Client: Which surface does the binder cover on this winged helix-turn-helix protein from Gammaproteobacteria?

Target: MSPRLTRLAAVLAAGPITREQADVIAPASNGPHYIGELRRKLGIELECDRVPFVTKDNTPSWYGRYTPTLKERAKLRAFVIEQGGSLDD

Starting nanobody: EVQLQASGGGLVQPGGSLRLSCAASGISVRDYSMSWYRQAPGKQREVVATIFPIGITGYQDSVEGRFTISRDMAKNTVYLQMNSLKPEDTAVYFCNALRLEGGPESYWGQGTQVTVSS

Folding the sequences together gives this model.
Amino acid sequence: MSPRLTRLAAVLAAGPITREQADVIAPASNGPHYIGELRRKLGIELECDRVPFVTKDNTPSWYGRYTPTLKERAKLRAFVIEQGGSLDD
Amino acid sequence: EVQLQASGGGLVQPGGSLRLSCAASGISVRDYSMSWYRQAPGKQREVVATIFPIGITGYQDSVEGRFTISRDMAKNTVYLQMNSLKPEDTAVYFCNALRLEGGPESYWGQGTQVTVSS
């Protein structure tokens, strides 16, 4: 199990993240690949929604956000612990 | 009022080092995902490094191994240690604080210029 997958799981267990944040954890801008792997391994959805915003030049836009449910966060926590990771400060 | 004060930029030779600082007030850096972004002339702003509230860090591929993001909770400050600087690292660097739970909160600091040139 890769350390990157464990790090992504740990961050998601703590709450929602953006697609951009997933990409910095997963090298080569490959956040979606690692999200997909977590979905398959843990049997979870990790819903991605579009969050609207207006750019500085008043153009409507959006960004992707992964929001785990409370049940999904529990599965992510268990996975991190199984891999020897830490969830606490 | 939330303020992020970025500093530490400058002119350095290739292979040199700089440390950027982002001093925060009005928020605790412990509670936010703290990031450094950069924007070179004519290019889109891009994320360089992030430190999450739980302490996990992430880096853009082009800087991994050369740059280190860190934070000092006592000083409420985030740092970017930039080693082995290359001309392609030339950009204005910005710090950002982001928290998504409880409704999205995003705060940006002023930019600090980094120039890598012989």
């Amino acid at each position: 199990m890769s350390p990157r997958l464990t790090r992504l799981a740990a961050v998601l267990a703590a709450g929602p993240i953006t697609r951009e944040q997933a990409d910095v954890i997963a090298p080569a801008s490959n956040g979606p690949h690692y999200i997909g792997e977590l979905r398959r391994k843990l049997g979870i959805e990790l819903e991605c929604d579009r969050v609207p915003f207006v750019t500085k030049d008043n153009t409507p836009s959006w960004y992707g956000r992964y929001t785990p449910t409370l049940k999904e966060r529990a599965k992510l926590r268990a996975f991190v612990i199984e891999q020897g990771g830490s969830l606490d400060d | 009022e939330v303020q992020l004060q970025a500093s530490g930029g400058g002119l350095v030779q290739p292979g040199g080092s700089l440390r950027l600082s982002c001093a925060a007030s009005g928020i605790s850096v412990r509670d936010y995902s703290m990031s450094w972004y950069r924007q070179a002339p004519g290019k889109q702003r891009e994320v360089v490094a992030t430190i999450f509230p739980i302490g996990i860090t992430g880096y853009q591929d082009s800087v991994e191994g050369r740059f280190t993001i860190s934070r000092d909770m006592a000083k409420n400050t985030v740092y970017l240690q930039m080693n082995s600087l290359k001309p392609e690292d030339t950009a204005v660097y910005f710090c950002n604080a982001l928290r998504l739970e409880g409704g999205p909160e995003s705060y940006w600091g002023q930019g600090t210029q980094v120039t890598v040139s012989s």

Consultant: Mainly a helical patch and the loops beside it. With each chain numbered sequentially, CDR2 lies on the target's Arg7, Ala10, Val11, Gln21, Val24 and Ile25, while CDR3 reaches its Pro16 to Thr18 and Arg65. The binder's Ser33 and Tyr37 hydrogen-bond to the target's Gln21 and Glu20, respectively. All structures and binding outcomes here are computed, not measured.

Client: What does Gly58Lys + Tyr59Arg + Leu98Asn do to the binder in the opening round?

Consultant: Predicted affinity falls sharply, and the mutations are dropped. Originally Gly58 grazes the target's Val24, Tyr59 shares a backbone hydrogen bond with it, and Leu98 brushes the target's Thr18 and Gln21. The variant has no reliable pose. Two long cations may suit a nonpolar patch poorly, but no single mutation can be blamed.

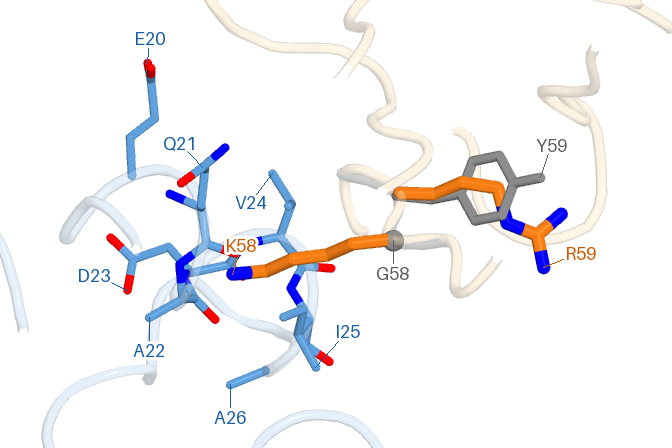
Gly58Lys + Tyr59Arg overlaid on the earlier pose near the target's Val24 and Ile25, with old side chains gray, new ones orange and target residues blue. Only one of the repeated predictions is pictured each time, with dashes for its possible hydrogen bonds; only those that persist from model to model count as bonds in the text.

Client: How about Pro104Arg, in CDR3?

Consultant: It is predicted to be neutral, so the starting design stays. Proline only skims the target's Tyr63, whereas arginine rests against it. Meanwhile the binder's Glu101 loses its salt bridge to the target's Arg73, which may cancel the gain.

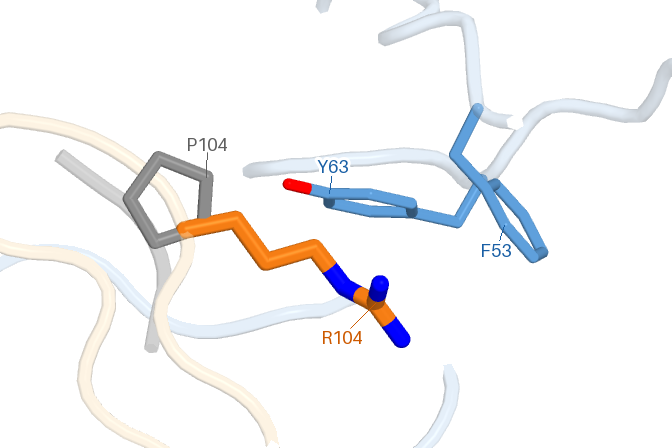
Pro104Arg beside the target's Phe53 and Tyr63.

Client: And Phe52Leu + Thr57Phe + Pro104Glu?

Consultant: That combination is predicted to bind much worse and is discarded. The binder's Phe52 normally sits against the target's Val11, Gln21 and Ile25, while Thr57 and Pro104 just brush the target's Arg7 and Tyr63, respectively. No dependable pose emerges afterward. Losing the well-packed ring is a plausible cause, though the other mutations could contribute.

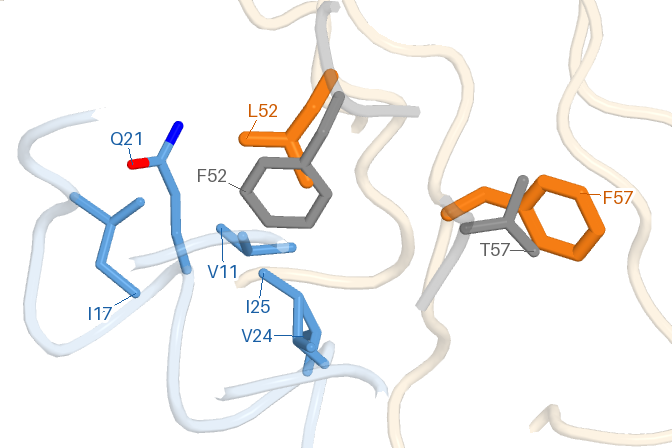
Phe52Leu + Thr57Phe with the target's Val11, Gln21 and Ile25.

Client: What happens with Phe52Tyr alone?

Consultant: Predicted affinity decreases steeply, so phenylalanine stays. Its fit against the target's Val11, Gln21 and Ile25 gives way to an uncertain pose. Tyrosine adds only a hydroxyl, which suggests that this largely nonpolar site lacks either room or a hydrogen-bonding partner for it.

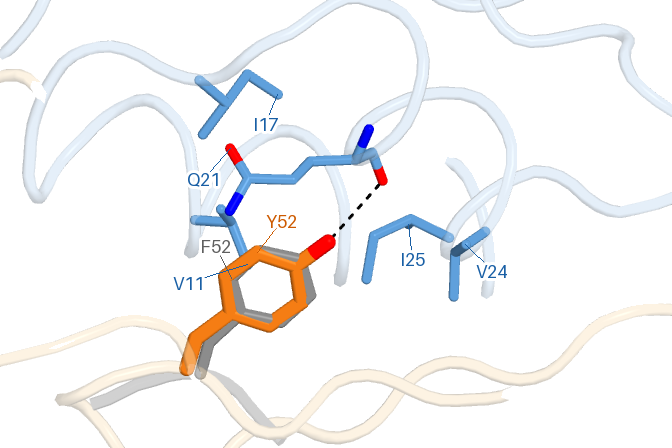
Phe52Tyr among the target's Val11, Ile17, Gln21 and Ile25.

Client: What about Gly58Ala + Leu100Val + Pro104Arg?

Consultant: Predicted affinity rises greatly, making this the best design so far, with all three mutations carried forward. Ala58 settles against the target's Val24 and Ile25, where glycine hardly reached Val24. Val100 keeps leucine's contacts with the target's Pro16, Ile17, Thr18 and Arg65, and adds Tyr63 and a backbone hydrogen bond to Arg65. Arg104 lies against the target's Phe53 and Tyr63, aromatic rings that suit its flat, charged end.

Elsewhere, the binder's Asp61 and Glu64 gain salt bridges to the target's Arg4, and its Arg45 no longer sits close to the target's like-charged Lys56. The Tyr59 backbone bond is lost, as is the binder's Val47 contact with the target's Glu20. The interface seems to resettle, and credit belongs to the set, especially as Pro104Arg alone was predicted to be neutral.

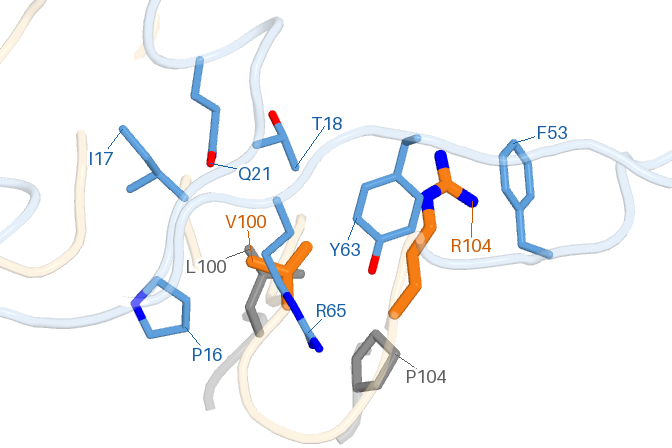
Leu100Val + Pro104Arg with the target's Pro16, Ile17, Thr18, Phe53, Tyr63 and Arg65.

Client: On that design, how does Tyr59Glu + Leu98Phe + Arg104Phe fare?

Consultant: It is predicted to be strongly deleterious and is not kept. Glu59, like tyrosine, only grazes the target's Val24, and also brushes its Arg4. Phe98 adds the target's Thr18 to leucine's contact with Gln21, and Phe104 meets the same rings as arginine. The binder's Val100 loses the target's Ile17, but these modest shifts do not explain so large a drop.

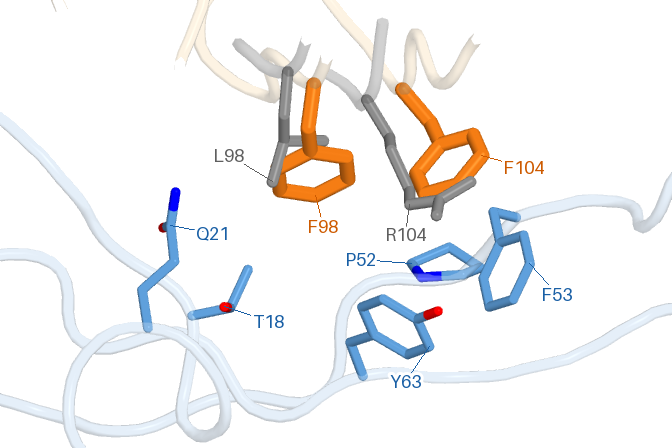
Leu98Phe + Arg104Phe near the target's Thr18, Gln21, Phe53 and Tyr63.

Client: And Gly55Lys + Ala58Gly + Arg104Leu?

Consultant: This variant is predicted to bind far worse, so the best design so far stands. Position 55 has no lasting target contact with either residue, and Leu104 still lies on the target's Phe53 and Tyr63. Without the methyl group, position 58 hardly reaches the target's Val24 and Ile25. The Tyr59 backbone bond returns, while the binder's Asp61 loses its salt bridge to the target's Arg4. That partly reverses the earlier resettling, perhaps through glycine, though its effect is not isolated.

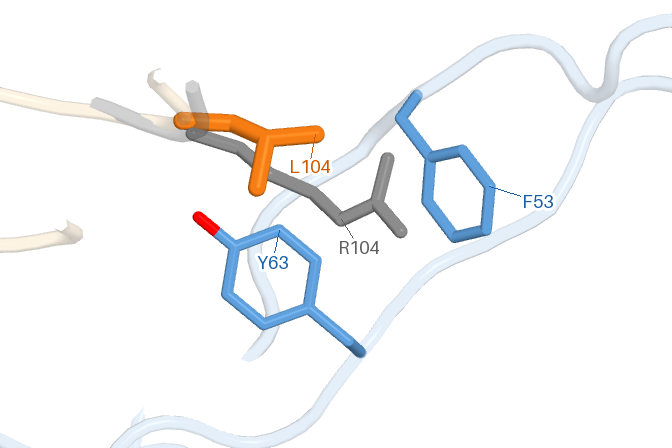
Arg104Leu against the target's Phe53 and Tyr63.

Client: What does Ala58Leu do by itself?

Consultant: Predicted affinity falls a long way, and alanine is retained. Alanine fits against the target's Val24 and Ile25, but with leucine the binder has no convincing placement. Both are nonpolar, so size is the likely problem: leucine may disturb how the surrounding residues sit.

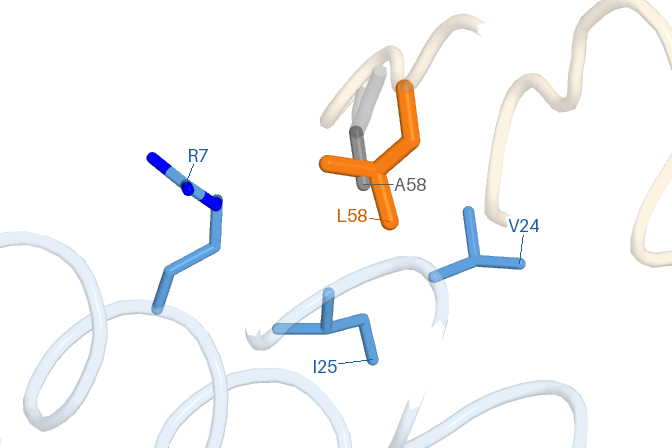
Ala58Leu near the target's Arg7, Val24 and Ile25.

Client: How does Ile54Thr turn out?

Consultant: It is predicted to be beneficial, and joins the best design so far. By this stage Ile54 rests on the target's Ala14 and Leu87. Threonine instead meets the target's Asp88 and forms a backbone-to-backbone hydrogen bond with Asp89. A smaller, more polar side chain plausibly suits this acidic tail and lets the backbones approach.

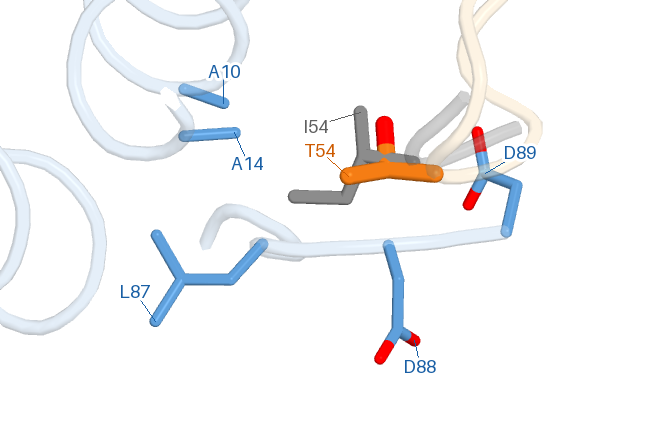
Ile54Thr with the target's Ala14, Leu87, Asp88 and Asp89.

Client: What follows from Thr54Asn + Ile56Val + Ala58His?

Consultant: A large decrease in predicted affinity, so none is adopted. Beforehand, Thr54 holds the target's tail, Ile56 lies on its Arg7, Ala10 and Val11, and Ala58 meets its Val24 and Ile25. Afterward there is no trustworthy pose. Histidine may be too bulky, as leucine seems to be, but the other mutations could matter too.

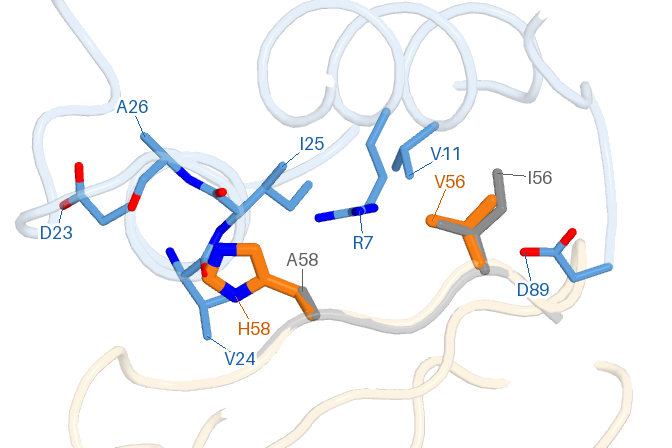
Ile56Val + Ala58His overlaid on the earlier pose near the target's Arg7, Val11, Val24 and Ile25.

Client: And Ile56Arg?

Consultant: Arginine there is predicted to be highly deleterious, so isoleucine stays. Isoleucine covers the target's Arg7, Ala10 and Val11, whereas the variant finds no reliable pose. The mutation probably spoils nonpolar packing while bringing a positive charge close to the target's Arg7.

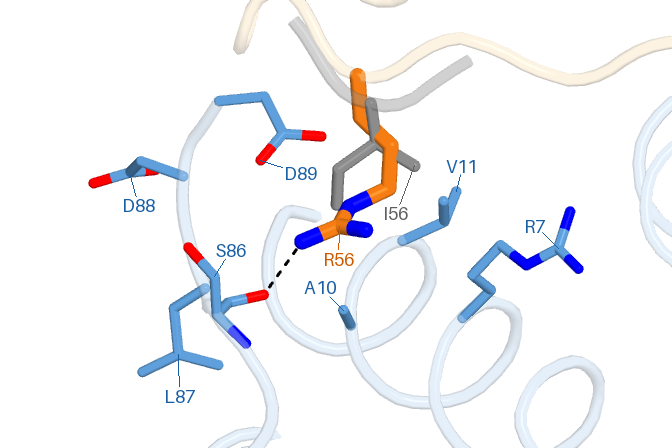
Ile56Arg by the target's Arg7, Ala10 and Val11.

Client: What about Gly102Tyr?

Consultant: Predicted affinity is essentially unchanged, and glycine remains. Glycine just skims the target's Arg65, and tyrosine makes no lasting contact at all. The ring presumably points away from the interface.

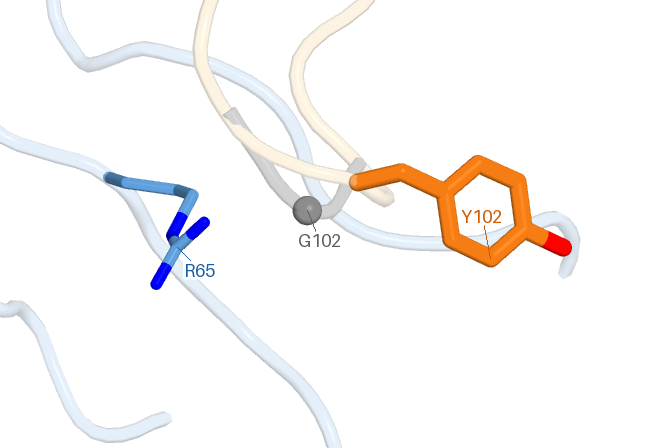
Gly102Tyr near the target's Arg65.

Client: How does the binder take Leu98Glu?

Consultant: It is predicted to bind much worse, and the mutation is left out. Leucine leans on the target's Gln21, while glutamate only brushes Thr18 and Gln21. Those target residues are polar, but glutamate seems to give up packing and bring in a charge without gaining a bond.

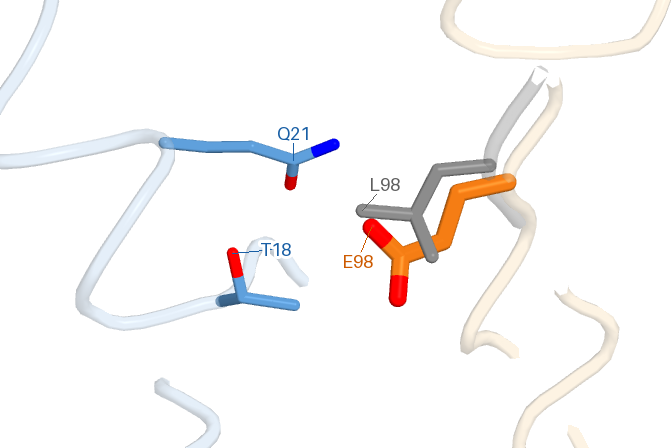
Leu98Glu beside the target's Thr18 and Gln21.

Client: And Ile56Lys + Ala58Leu + Tyr59Met?

Consultant: Predicted affinity falls heavily, leaving the best design so far in place. Ile56 and Ala58 had packed on the target's helices, with Tyr59 grazing its Val24, but the variant cannot be placed with confidence. This agrees with the single mutations that put a cation at 56 or leucine at 58. Methionine's share is unknown.

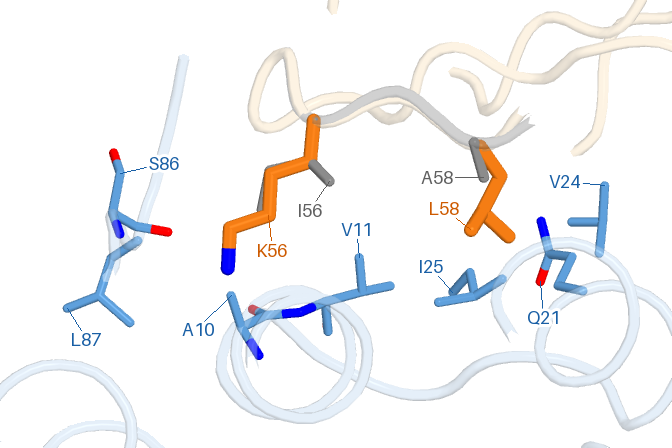
Ile56Lys + Ala58Leu overlaid on the earlier pose near the target's Ala10, Val11, Val24 and Ile25.

Client: What does Ala58Leu + Leu98Tyr + Arg104Leu give?

Consultant: The set is predicted to be severely deleterious and is not carried forward. Leu58 extends beyond the target's Val24 and Ile25 to its Arg7, Leu8 and Val11. Tyr98 adds the target's Thr18 and a hydrogen bond to Gln21, and Leu104 keeps arginine's aromatic neighbors. The binder's Thr57 and Gln60 gain backbone hydrogen bonds to the target's Arg7 and Val24, respectively, and its Asp61 meets the target's Pro27.

However, the binder's Phe52 loses the target's Ile25, its Val100 loses the target's Ile17, and its Asp61 no longer bonds to the backbone of the target's Ala28. The new contacts may come at the expense of more valuable ones.

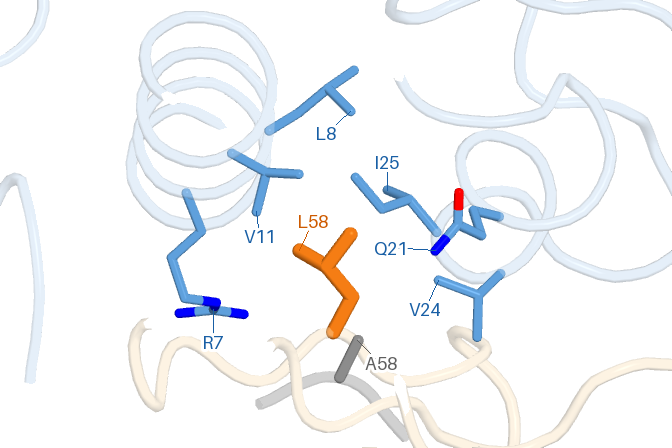
Ala58Leu among the target's Arg7, Leu8, Val11, Val24 and Ile25.

Client: How about Thr57Gln?

Consultant: That mutation is predicted to be neutral, and threonine is kept. Either side chain only grazes the target's Arg7, so there is apparently little to gain or lose in this polar swap.

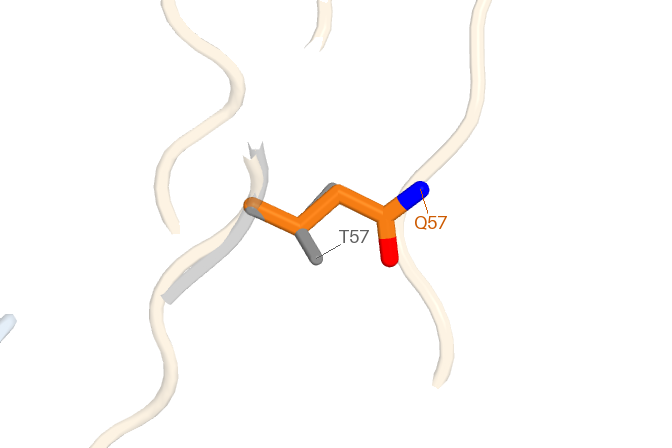
Thr57Gln, with no target residue close enough to be drawn.

Client: Which design comes out best overall?

Consultant: The one carrying Ile54Thr + Gly58Ala + Leu100Val + Pro104Arg. It is predicted to bind far better than the starting nanobody, with a confidently modelled interface.

Final sequence: EVQLQASGGGLVQPGGSLRLSCAASGISVRDYSMSWYRQAPGKQREVVATIFPTGITAYQDSVEGRFTISRDMAKNTVYLQMNSLKPEDTAVYFCNALRVEGGRESYWGQGTQVTVSS

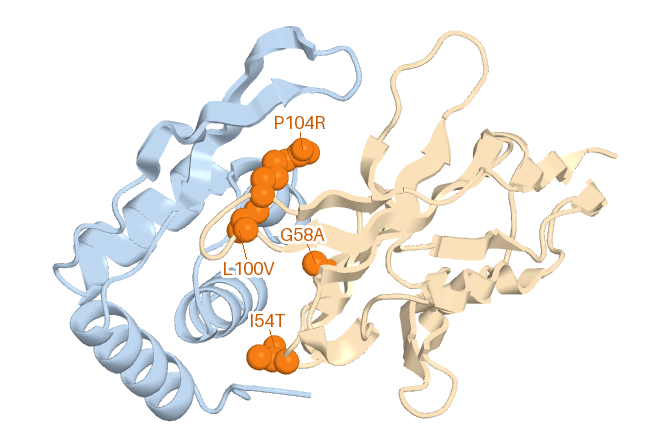
The whole final complex, with the target pale blue, the binder pale orange and side chains that differ from the start as orange spheres.

Client: So what does this target want from a binder?

Consultant: The predictions favor closely fitted nonpolar CDR2 side chains on the target's helices: phenylalanine at binder position 52, isoleucine at 56 and a small alanine at 58. Threonine at 54 suits the target's acidic tail. In CDR3 they favor leucine at 98 against the target's Gln21, with Val100 on the target's Pro16 to Thr18 loop and Arg104 on its Phe53 and Tyr63, those two supported only in combination with Ala58. Around this core, the binder's Ser33 and Tyr37 supply hydrogen bonds, and its Asp61 and Glu64 pair with the target's Arg4.

The predictions argue against a ring hydroxyl at binder position 52, positive charge at 56, bulk at 58 and negative charge at 98. Glutamine at 57 and tyrosine at 102 are tolerated but bring no predicted gain.